# Mutating a nanobody against the copper chaperone CopZ

The target is the copper chaperone CopZ from Actinomycetota: MSQTLIQTSRAREYQVAGMSCTHCVSSVREEVSEIPGVGAVEIDLATGRLVVAGEGVSDDAVAAAVAEAGYEVAR

The starting nanobody, numbered sequentially like the target, is: QVQLQESGGGLVQAGGSLRLSCAASGNIFSIVSMGWYRQAPGKERELVAGIIGHRRIVYADSVKGRFTISRDNAKNTVYLQMNSLKPEDTAVYYCAVKARDYDSGGRLNDYWGQGTQVTVSS

Backbone model:
Amino acid sequence: MSQTLIQTSRAREYQVAGMSCTHCVSSVREEVSEIPGVGAVEIDLATGRLVVAGEGVSDDAVAAAVAEAGYEVAR
Amino acid sequence: QVQLQESGGGLVQAGGSLRLSCAASGNIFSIVSMGWYRQAPGKERELVAGIIGHRRIVYADSVKGRFTISRDNAKNTVYLQMNSLKPEDTAVYYCAVKARDYDSGGRLNDYWGQGTQVTVSS
Repeated sequence: MSQTLIQTSRAREYQVAGMSCTHCVSSVREEVSEIPGVGAVEIDLATGRLVVAGEGVSDDAVAAAVAEAGYEVAR
Repeated sequence: QVQLQESGGGLVQAGGSLRLSCAASGNIFSIVSMGWYRQAPGKERELVAGIIGHRRIVYADSVKGRFTISRDNAKNTVYLQMNSLKPEDTAVYYCAVKARDYDSGGRLNDYWGQGTQVTVSS
């Protein structure tokens, strides 16, 4: 119970607008992976859901990386 | 492997300044990103400032206008100029580097410094 909550507190979830293809996913993954401390990046193309796991994940840094890839973090 | 050497931490009064340095050395193919994180006792490590992909600079909201990150690519060194320090800035500051090295066949890896203590007294 508590270990599961501790692990998920290190992951951040985002909604990314405009991803419609596998190139979109690859570009977002690459840019987000360049952030120091990011260990895992999961992207669900069908829903636009981006999950970023790692140490000290910053919402601003993720948003900037998604923008660099040409897309936008919604909400 | 890649090794990080941090320096510049210490004890300073509120309103003061410190400059942190972190030099990366080792069998480095390329440094992709460099940044500074901090962790106060009982808190999660948080990004303070980063230079990501050589062009994108990000700051935590709590340090904008007071801290400046910079990088010397020839020396593989990142700096954090910390001005107008507040007691809430007290933490261990960690250098973080995303780099490709020859020992890993060029894979992108995270490297972390051992941390340097910054203590801001009121």

All structures here are models, and all effects on binding are predicted from them rather than measured.

## 1. R56W and L108I

In the binder's CDR2, R56 forms a salt bridge with target E68 and lies against A64, hydrogen-bonding to its backbone. L108, in CDR3, rests on target S33. Predicted binding for the R56W/L108I mutant is weaker than for the starting design, which remains the running best. The mutant cannot be placed reliably. Losing the salt bridge or introducing a β-branched side chain could each be responsible.

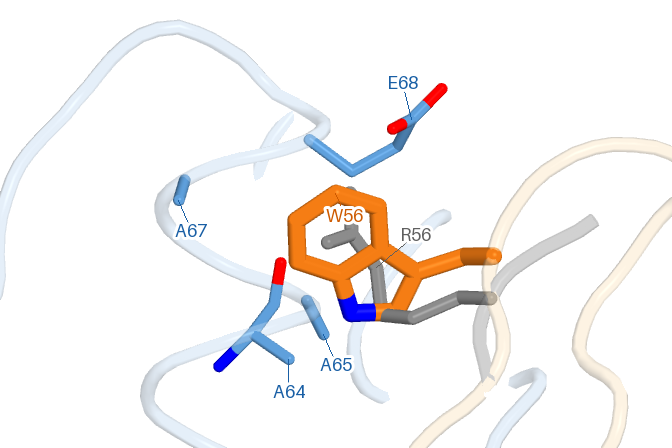
R56W beside target A64, A65, A67 and E68, with the old side chain gray, the new one orange and target residues blue. Only one of the repeated predictions is pictured each time, with dashes for its possible hydrogen bonds; the text follows the consensus of the predictions, so the two can differ.

## 2. S33G, M34P and R56F

In CDR1, binder S33 hydrogen-bonds to the backbone of target E34 and leans on P36, which binder M34 only grazes. R56 is still paired with target E68. The S33G/M34P/R56F mutant is predicted to be a far better binder and becomes the running best.

G33 and P34 make little contact, while F56 covers target A64, A67 and E68. Binder I52 shifts from target E34 and I35 to A64 and A65, and H54 gains a backbone hydrogen bond to E68. CDR2 seems to settle onto this alanine-rich helix, a natural surface for a ring, though the credit cannot be divided among the mutations.

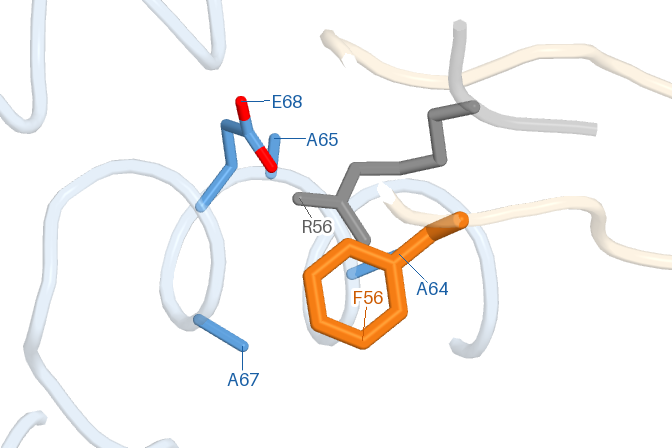
R56F beside target A64, A65, A67 and E68.

## 3. V32I, G33L and F56I

Binder V32 touches target E34, G33 sits just off E34 and P36, and F56 covers A64, A67 and E68. With V32I, G33L and F56I, the nanobody is expected to hold the target far more loosely than the running best. No dependable pose emerges. Leucine may crowd the space glycine leaves, and isoleucine lacks the ring's flat face.

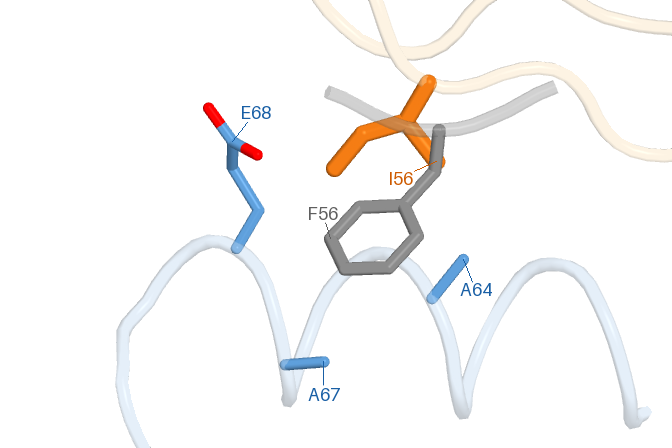
F56I laid onto the earlier design's pose, with target A64, A67 and E68.

## 4. K98S

Binder K98, in CDR3, runs along target E34, I35 and P36 and hydrogen-bonds to the backbone of S33 and V38. Computed binding strength for K98S falls far below that of the running best, and its position on the target is uncertain. Lysine can deliver a positive charge to the exposed carbonyls where a helix ends, and serine is probably too short to reach them.

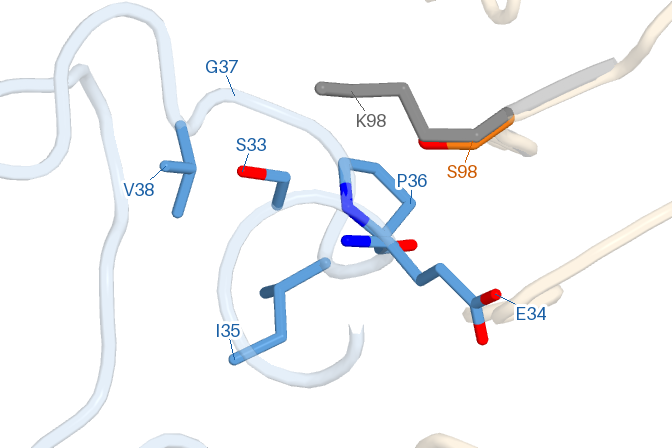
K98S laid onto the earlier design's pose, with target S33 through V38.

## 5. G53N and D110Q

Binder G53, in CDR2, lightly brushes target E31 and E68, while D110, in CDR3, hydrogen-bonds to the backbone of target G37. The G53N/D110Q mutant is predicted to be a much worse binder than the running best. It has no trustworthy pose to inspect. Both mutations add bulk close to the target, so crowding is plausible at either site.

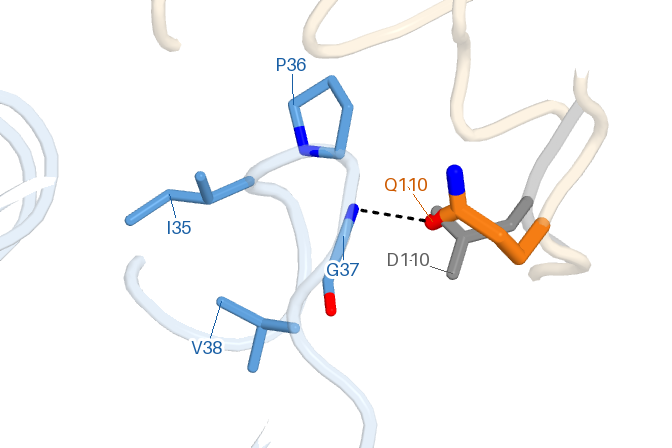
D110Q beside target I35, P36, G37 and V38.

## 6. L108Q and D110Y

Binder L108 now lies against target E34, and D110 has its bond to the G37 backbone. With L108Q and D110Y, the predicted hold on the target is far looser than the running best's. The binding mode is unresolved. Glutamine gives up a nonpolar surface, and tyrosine may be too large beside the target's loop.

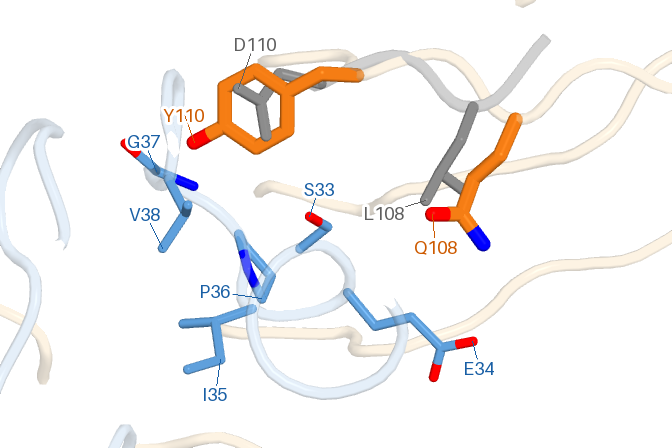
D110Y and L108Q beside target S33 through V38.

## 7. R55G and F56W

Binder R55, in CDR2, makes a salt bridge to target E68 and backbone hydrogen bonds with A67 and E68. Its neighbor F56 spans A64, A67 and E68. Modelled binding strength for R55G/F56W is lower than for the running best.

G55 makes no lasting contact. W56 stays on target A67 and E68 but leaves A64, and both it and binder H54 hydrogen-bond to E68. These bonds apparently do not make up for the lost salt bridge, the lost alanine contact, or both.

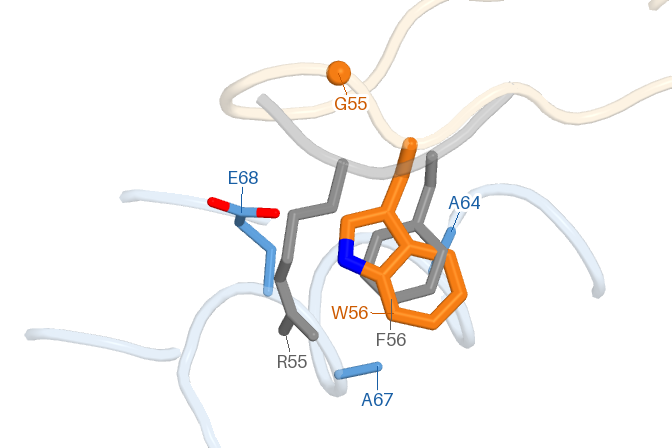
F56W and R55G beside target A64, A67 and E68.

## 8. F56Y and D110G

Binder F56 sits on target A64, A67 and E68, and D110 bonds to the backbone of G37. The F56Y/D110G mutant is predicted to be a better binder and becomes the running best.

Y56 keeps the contacts phenylalanine had, and G110 has no steady partner. In the framework, binder Y37 and W112 leave target P36, and Y37 now hydrogen-bonds to the backbone of target G37 and touches G37 and G56. Removing the aspartate may let the framework seat better against this loop, although this mutant alone cannot show that.

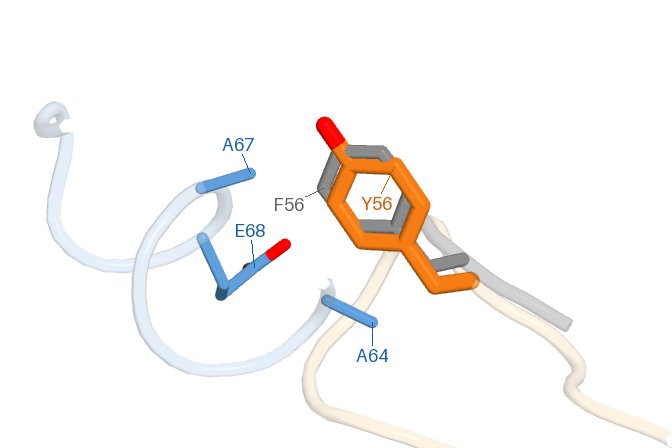
F56Y beside target A64, A67 and E68.

## 9. P34M, H54F and K98G

Binder P34 skims target P36, and H54 has a backbone hydrogen bond to E68. K98 lies along target E34 to P36, bonding to the backbone of S33, I35 and V38. With P34M, H54F and K98G, the nanobody is expected to bind far more loosely than the running best. No clear pose is found. Given K98S, losing the lysine could be enough, which leaves the other mutations unjudged.

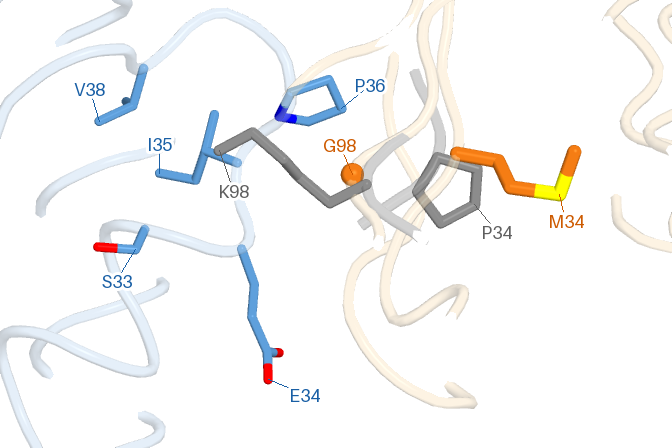
K98G and P34M laid onto the earlier design's pose, with target S33 through P36 and V38.

## 10. G53H and Y59H

Binder G53 has only glancing contact with target E31 and E68, as does Y59, also in CDR2, with target D60. Predicted binding for G53H/Y59H is far weaker than for the running best.

H53 touches both glutamates and hydrogen-bonds to E31, while H59 makes no steady contact. However, binder H54 and R55 lose their backbone bonds to target E68 and A67, and framework R45 leaves target E55. The histidine at 53 probably wedges CDR2 away from the helix, costing more than its new bond returns.

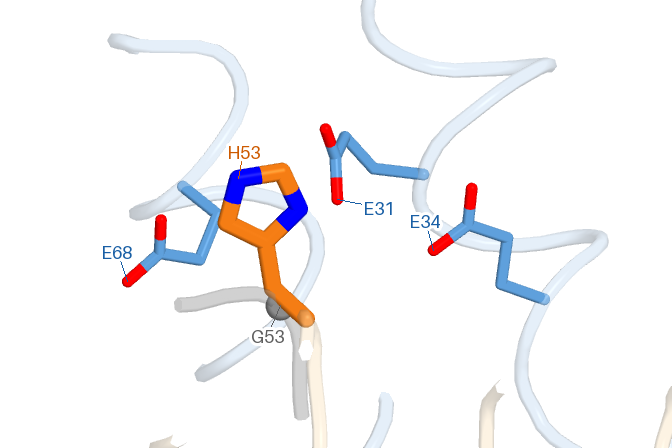
G53H beside target E31, E34 and E68.

## 11. G35S, I52R and V58E

Binder G35, in CDR1, just reaches target P36. In CDR2, I52 covers target A61, A64 and A65, and V58 meets D60 and A61. The G35S/I52R/V58E mutant is predicted to be a far worse binder than the running best. Its placement is unreliable, but the chemistry suggests a mismatch: arginine would bury a charge against alanines, and glutamate would face target D60.

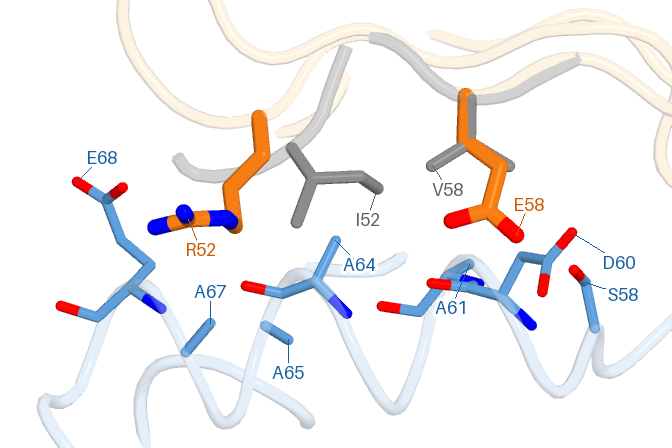
I52R and V58E laid onto the earlier design's pose, with target S58, D60, A61, A64, A65, A67 and E68.

## 12. Y56N, V58Y and L108M

Binder Y56 lies over target A64, A67 and E68, V58 against D60 and A61, and L108 against E34. With Y56N, V58Y and L108M, the computed grip is much looser than the running best's. There is no convincing pose. Asparagine would cover the alanines poorly and tyrosine may overfill the valine's space, but no mutation is isolated.

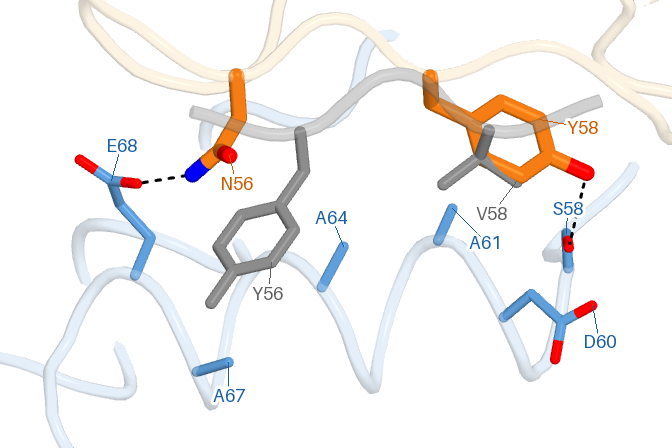
V58Y and Y56N beside target S58, D60, A61, A64, A67 and E68.

## 13. G53L and K98R

Binder G53 sits near target E31 and E68, and K98 bonds to the backbone of target S33, I35 and V38. Predicted binding strength for G53L/K98R is far below that of the running best, with no well-defined pose. Arginine keeps the charge, but its broad head may not fit where lysine's tip does. Leucine at 53 could equally be the cause.

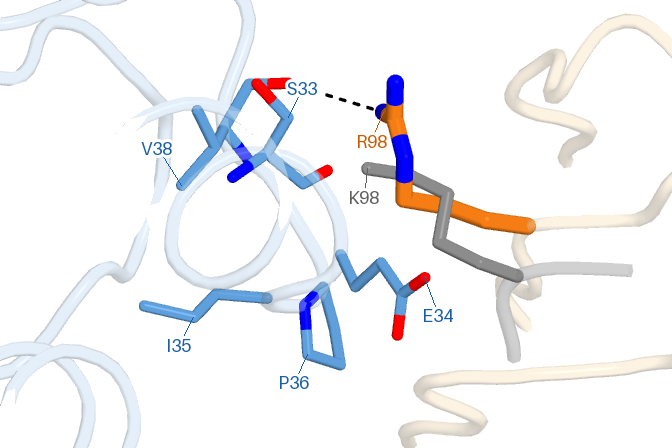
K98R beside target S33 through P36 and V38.

## 14. Y56F

Binder Y56 rests on target A64, A67 and E68. Y56F is predicted to be a roughly neutral change, and the running best keeps its tyrosine. F56 touches the same residues, so the hydroxyl appears dispensable. This mutant also differs from the design of trial 2 only by D110G, which points to that mutation as the source of the gain in trial 8.

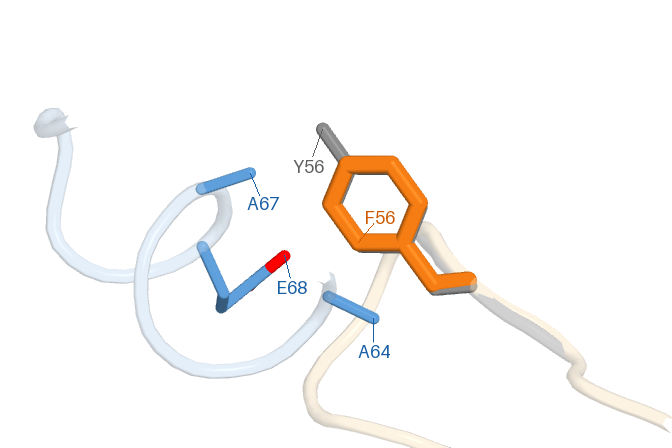
Y56F beside target A64, A67 and E68.

## 15. K98G

Binder K98 stretches along target E34, I35 and P36 and bonds to the surrounding backbone. With K98G alone, the nanobody is expected to bind far more loosely than the running best, and it cannot be placed with confidence. As with serine, the likely reason is that nothing remains to reach the target's carbonyls.

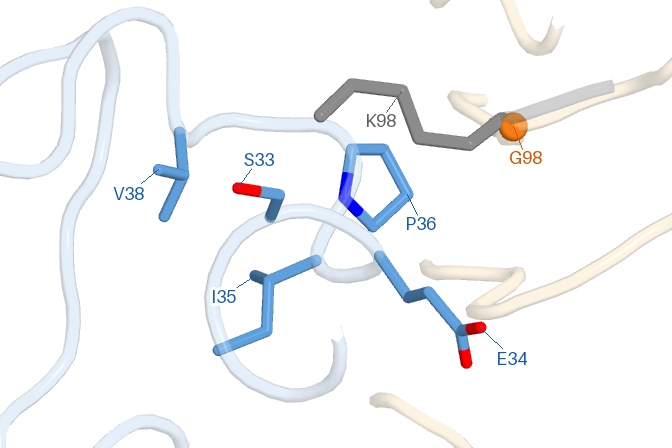
K98G laid onto the earlier design's pose, with target S33 through P36 and V38.

## 16. G53D

Binder G53 only grazes target E31 and E68. Modelled binding for G53D is far weaker than for the running best.

D53 presses on target E68 and brings its negative charge close to E31, E34 and E68. Binder H54 and R55 again lose their backbone bonds, and Y56 slips off target A67. Repulsion probably contributes, but the histidine mutant loses the same bonds, so lack of room looks like the common problem.

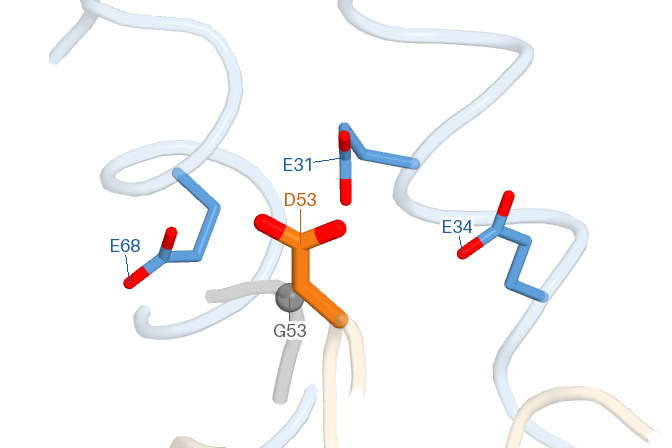
G53D beside target E31, E34 and E68.

## 17. V32H

Binder V32, in CDR1, rests against target E34 without any polar bond. V32H is predicted to be a better binder and becomes the running best.

H32 keeps that contact and adds a hydrogen bond to E34. Binder L108 gains a contact with target S33, while W112 loses one with E55. The improvement probably comes from giving the glutamate a donor, which valine cannot do.

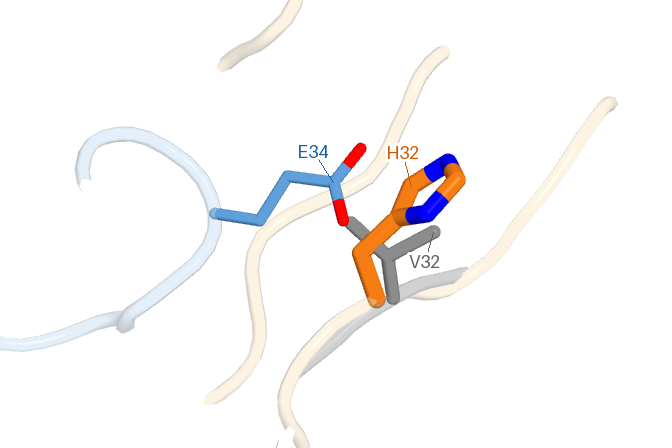
V32H beside target E34.

## What this target wants

The best design overall carries V32H, S33G, M34P, R56Y and D110G. It has a confidently modelled interface and is predicted to bind far better than the start.

Its sequence is: QVQLQESGGGLVQAGGSLRLSCAASGNIFSIHGPGWYRQAPGKERELVAGIIGHRYIVYADSVKGRFTISRDNAKNTVYLQMNSLKPEDTAVYYCAVKARDYDSGGRLNGYWGQGTQVTVSS

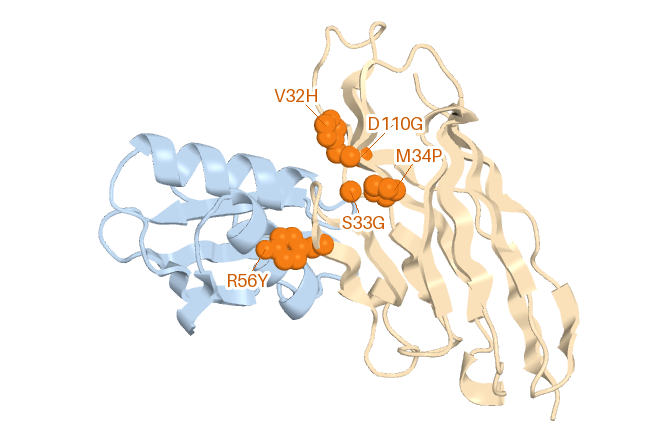
The whole final complex, with the target pale blue, the binder pale orange and side chains that differ from the start as orange spheres.

Around target S33 to V38, the predictions favor lysine at binder 98 to bond with the backbone, and a hydrogen-bond donor such as histidine at 32 facing E34. They prefer glycine to aspartate at 110, perhaps because it lets framework Y37 settle against target G37. Glycine at binder 33, proline at 34 and leucine at 108 are compatible with this fit, though none is tested alone.

Along the target helix from D60 to E68, the predictions favor phenylalanine or tyrosine at binder 56, over the alanines. Nonpolar I52 and V58 and the salt bridge from R55 to target E68 also look worth keeping, although that evidence comes from combined mutations. Binder 53 seems to need glycine, which leaves room for the backbone bonds of H54 and R55.

The predictions argue most clearly against shortening K98 or putting a side chain at binder 53, including an acidic one among the target's glutamates. More tentatively, they disfavor charges at binder 52 and 58 and bulk at 33 and 110.